# Substitutions in a nanobody against DsrE

A valine on a helix of the target sat at the heart of this site, with nanobody side chains gathered around it. The target was the sulfur reduction protein DsrE from Nitrospirota.

Target sequence: MKTLFLISSAPDTTEFRTAYRTAREMHADVCLLQSAVYASRGLDDKGLFVMSDDMHLRGIGNEETTATVIDYNRLVDMLTEADKVIGIF

Starting nanobody (VHH): QVQLQESGGGLVQAGGSLRLSCAASGSSIINSVVGWYRQAPGKQREFVAISKLEIRLYAGSVKGRFTISRDNAKNTVYLQMNSLEPEDTAVYYCNVRSKRGNYWGQGTQVTVSA

Every structure and effect on binding described here was computed, not measured. Numbering runs sequentially along each chain, without an antibody scheme. Each step made one substitution in the parent, the best design up to that point.

## Step 1: E54→I

The binder's E54, in CDR2, had no consistent contact with the target. Isoleucine left predicted binding about the same and was not kept. It found no steady partner either, and the neighboring binder residue I55 lost its contact with target F89 at no evident cost.

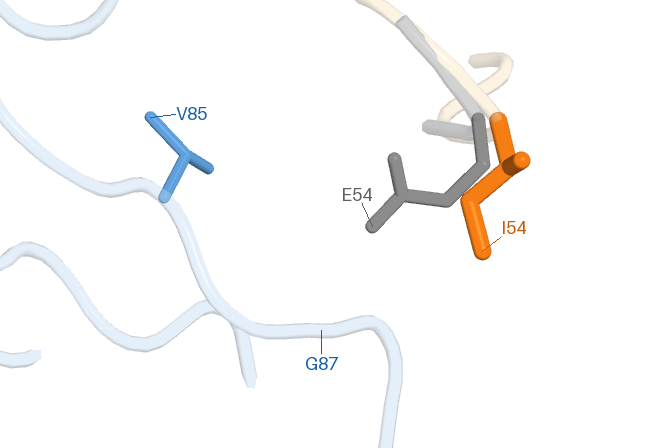
E54→I near target V85 and G87, with the old side chain gray, the new one orange and target residues blue. Here and below, any dashes link polar atoms that lie close in one sampled model; the text goes by what most predictions agree on, which may be fewer bonds.

## Step 2: I50→W

In CDR2, I50 rested against V76, the target's central valine. Tryptophan was predicted to impair binding. The model gave no reliable placement for it, possibly because its double ring was too large for the space.

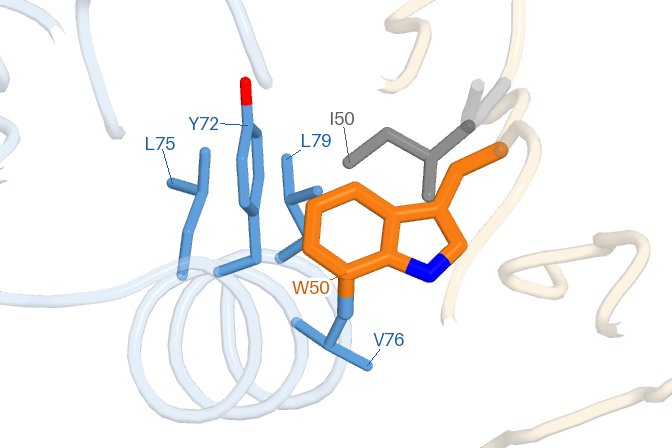
I50→W with target Y72, L75, V76 and L79.

## Step 3: R97→P

R97, in CDR3, lay across target V76 and T80 and formed a salt bridge with D77. The proline variant ranked worse. Of those partners it kept only V76, while binder V33 lost target V76 and binder K99 lost target E81 and D83. Proline's constrained backbone may have reshaped the loop, spreading the disturbance.

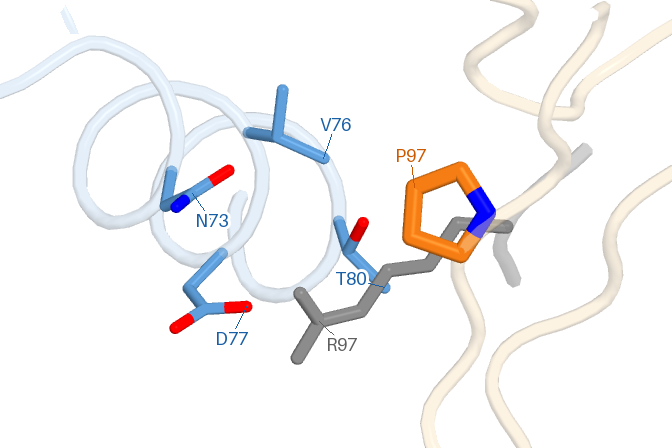
R97→P with target V76, D77 and T80.

## Step 4: L57→R

The CDR2 residue L57 touched F89, at the target's C-terminus. Arginine brought a predicted loss. Its position was too uncertain to assign contacts, but a long, charged side chain plausibly suited this hydrophobic patch poorly.

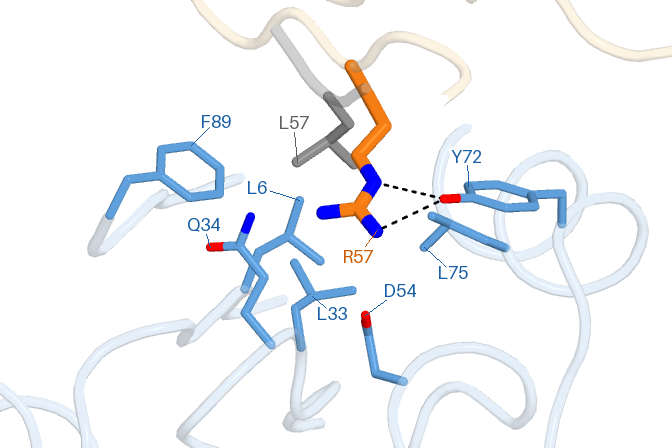
L57→R among target L6, L33, Y72 and F89.

## Step 5: R97→W

Tryptophan replaced the binder arginine that spanned target V76, D77 and T80. This design ranked far worse, and no dependable bound arrangement emerged. A rigid, bulky ring probably could not follow the helix surface as flexible arginine had, and it offered D77 no opposite charge.

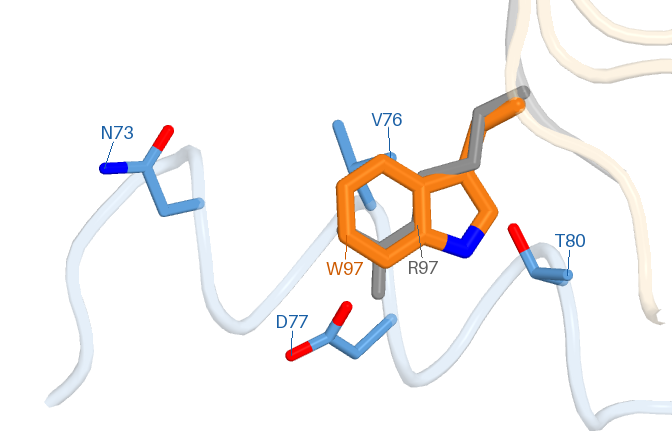
R97→W beside target V76, D77 and T80.

## Step 6: S98→L

S98, in CDR3, only grazed target T80. With leucine the ranking was essentially unchanged, so the parent stayed. Leucine also just brushed T80, suggesting that the added hydrophobic surface had little to bury itself against.

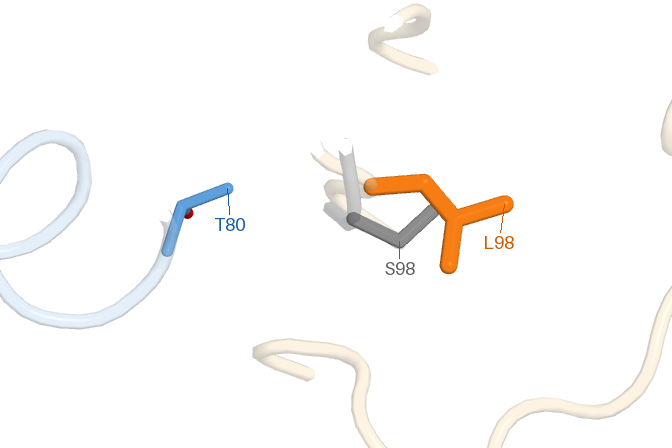
S98→L near target T80.

## Step 7: K99→N

Further along CDR3, K99 leaned on target E81 and made a salt bridge with D83. Asparagine was predicted to weaken binding. It lost both partners and made only a glancing contact with target T80, probably because it was too short and lacked the charge to engage these acidic residues.

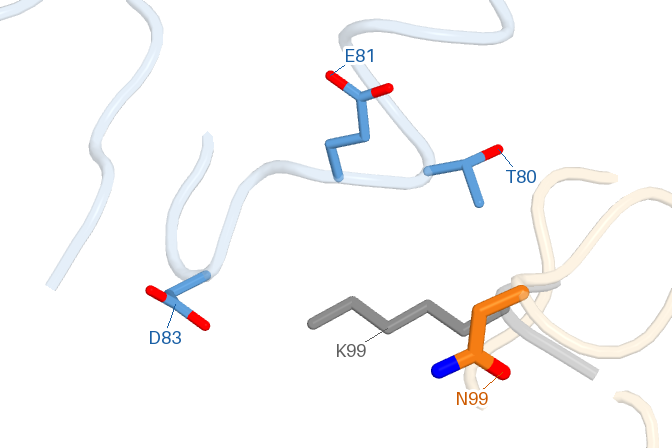
K99→N with target T80, E81 and D83.

## Step 8: L57→T

Threonine took the place of the binder leucine that met target F89. The result ranked worse. T57 merely skimmed target L6, L33 and Y72, so the smaller, more polar side chain likely left the hydrophobic patch underfilled.

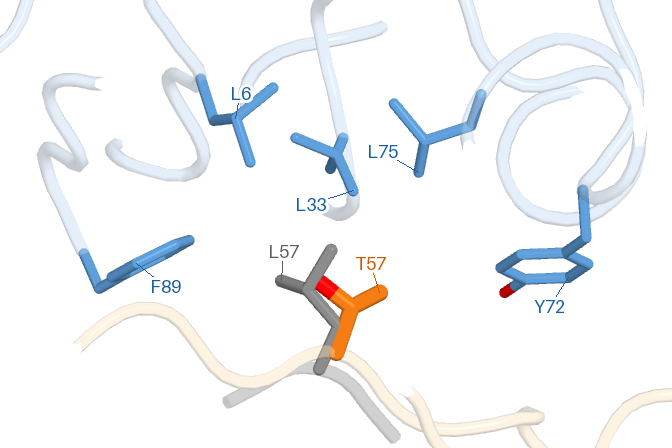
L57→T with target L6, L33, Y72 and F89.

## Step 9: R97→Q

Binder R97, with its salt bridge to target D77 and its packing against V76 and T80, was changed to glutamine. The substitution was predicted to improve binding, and this design became the parent. Q97 preserved the packing and hydrogen-bonded to both D77 and T80. An amide can donate and accept hydrogen bonds and is cheaper to withdraw from water than a charged group, which may have outweighed the lost salt bridge.

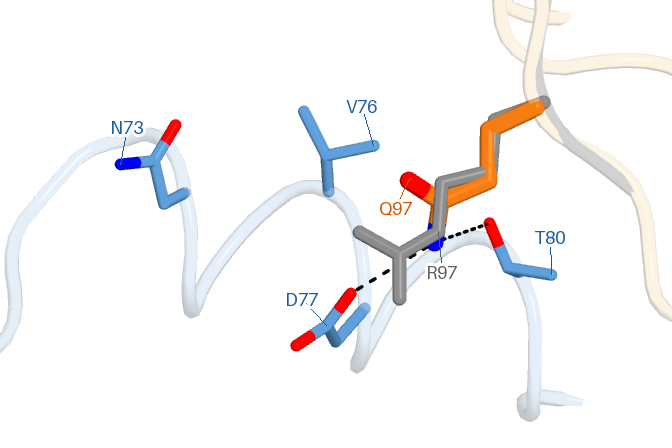
R97→Q with target V76, D77 and T80.

## Step 10: L57→F

In the new parent, binder L57 contacted both L33 and F89 of the target. Phenylalanine gave a predicted loss, although it retained those partners and added target Q34 and Y72. More contact need not mean a better fit, and the ring may have crowded the site.

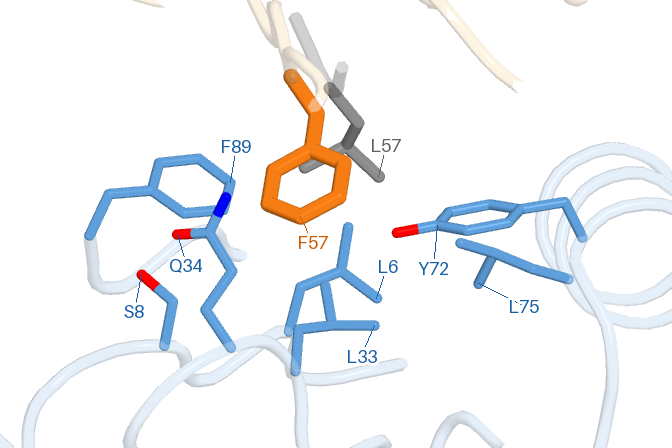
L57→F among target L33, Q34, Y72 and F89.

## Step 11: I50→F

Binder I50, which sat against target V76, became phenylalanine. The variant ranked worse, even though the ring reached target L75 and L79 as well as V76. Together with the tryptophan result, this suggested that aromatic bulk here kept the binder from seating well on the helix.

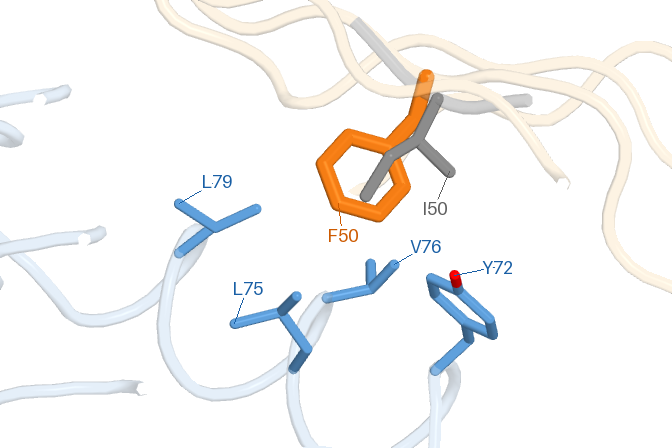
I50→F with target L75, V76 and L79.

## Step 12: Q97→L

Leucine replaced binder Q97, which lay against target V76 and T80 and hydrogen-bonded to D77 and T80. A large predicted loss followed, and the variant could not be positioned reliably. Leucine is near glutamine in size, but its branched side chain cannot form hydrogen bonds, so the polar tip was probably important.

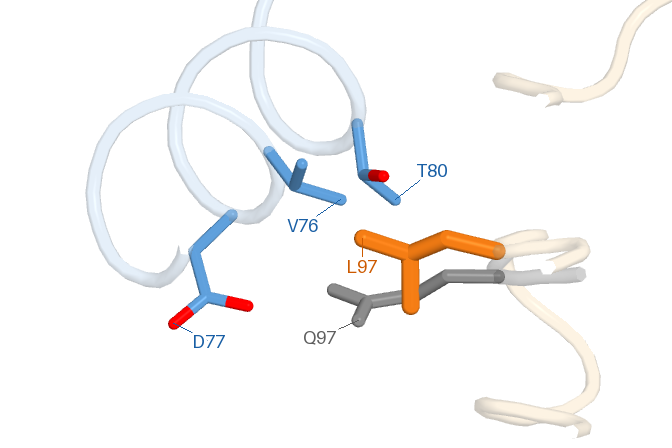
Q97→L beside target V76, D77 and T80.

## Step 13: V33→I

The binder's V33, in CDR1, nestled against target V76, L79 and T80. Isoleucine, just one carbon larger, ranked far worse. It touched the same residues, and binder I55 gained a contact with target L6. The contacts did not explain the loss, though valine may already have filled the available room.

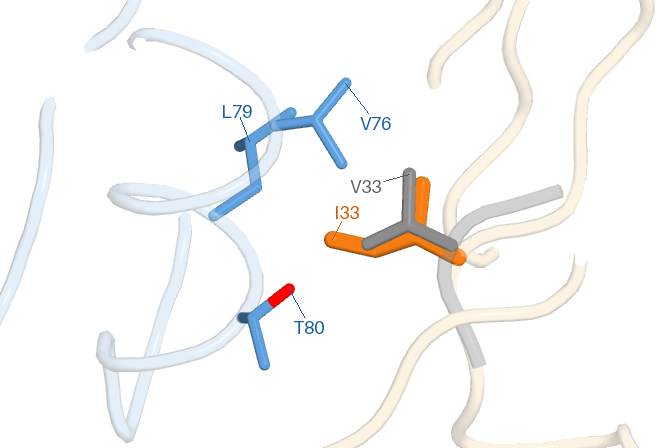
V33→I with target V76, L79 and T80.

## Step 14: K99→R

Arginine replaced the binder lysine that touched target E81 and paired with D83. Predicted binding hardly moved, and lysine was retained. R99 lay against E81, hydrogen-bonded to its backbone and formed salt bridges with both E81 and D83. A long, positive side chain seemed sufficient, perhaps because water competes for additional polar bonds.

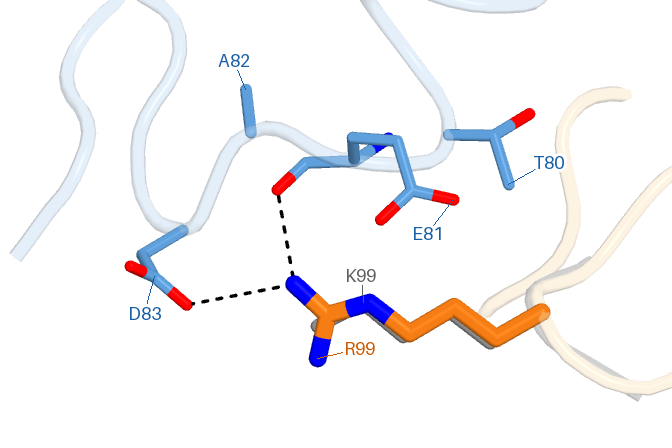
K99→R with target E81, A82 and D83.

## Step 15: L57→E

Binder L57, in contact with target L33 and F89, was exchanged for glutamate. This was predicted to impair binding. E57 made only faint contacts with target L6, L33, Q34 and F89. As with arginine and threonine, polarity probably matched this largely hydrophobic surface poorly.

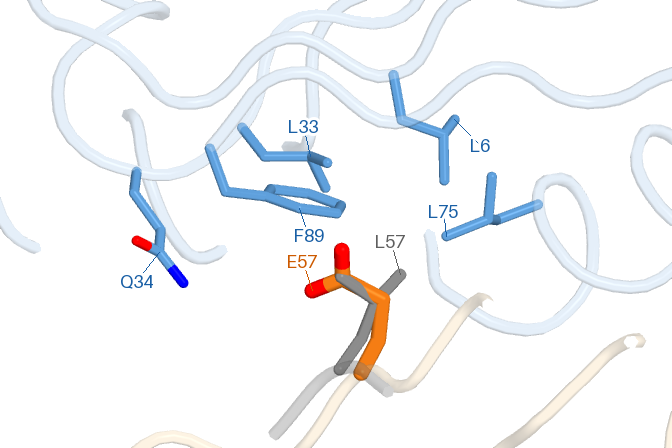
L57→E among target L6, L33, Q34 and F89.

## Step 16: L57→I

The same binder leucine, lying against target L33 and F89, became its isomer isoleucine. The substitution was predicted to strengthen binding and joined Q97 in the parent. I57 kept L33 but not F89, so the contacts alone did not account for the gain. Branching nearer the backbone may have improved the fit while preserving size and hydrophobicity.

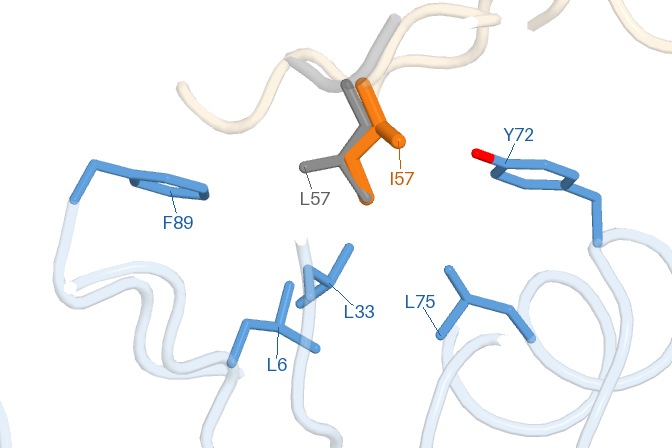
L57→I with target L6, L33 and F89.

## Step 17: S98→K

Lysine replaced binder S98, which lightly brushed target T80. The design ranked worse and was set aside. K98 had the same marginal contact, leaving no clear reason why lysine carried a cost where leucine had not.

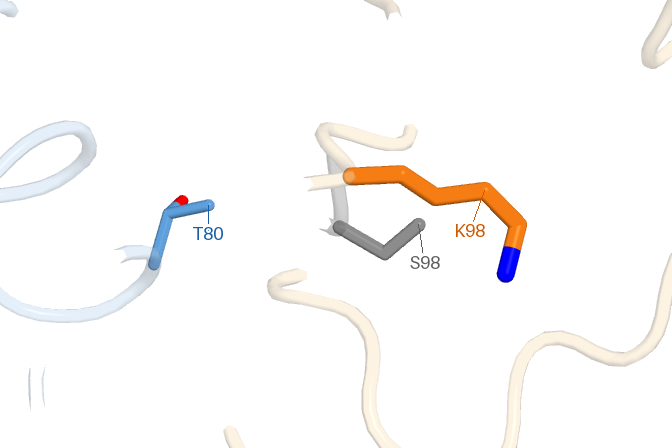
S98→K near target T80.

## The resulting design

The best design carried R97→Q + L57→I: QVQLQESGGGLVQAGGSLRLSCAASGSSIINSVVGWYRQAPGKQREFVAISKLEIRIYAGSVKGRFTISRDNAKNTVYLQMNSLEPEDTAVYYCNVQSKRGNYWGQGTQVTVSA

It ranked far better than the start, and its interface was modelled with moderate confidence. Among the unchanged binder residues, F47 met target Y72, K52 hydrogen-bonded to the backbone of target L79, and I55 covered target V85 and F89. Framework K63 also formed a hydrogen bond with target Q34.

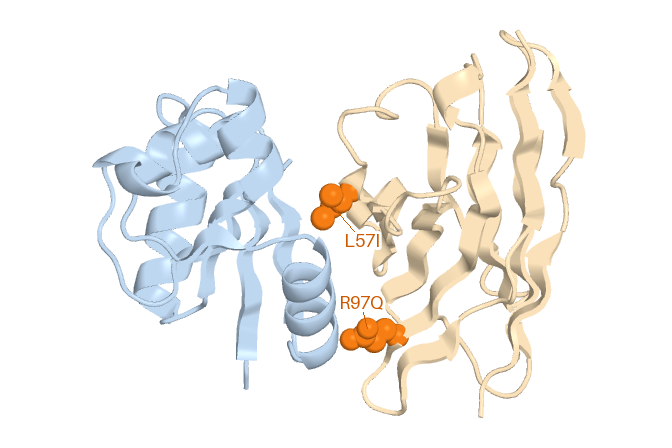
The whole final complex, with the target pale blue, the binder pale orange and the side chains from R97→Q + L57→I as orange spheres.

## What this target wants from a binder

The predictions favored compact aliphatic side chains against the target helix around V76, namely valine at binder position 33 and isoleucine at 50. They also favored isoleucine at 57, facing target L33. The polar edge of the site was best served by glutamine at binder position 97, hydrogen-bonding to target D77 and T80, and by lysine or arginine at 99, reaching target E81 and D83.

The predictions argued against enlarging binder residues 33 and 50, against aromatic, polar or charged side chains at 57, against proline, leucine or tryptophan at 97, and against a short, neutral residue at 99. The substitutions tried at peripheral positions 54 and 98 offered no gain, and lysine at 98 was disfavored.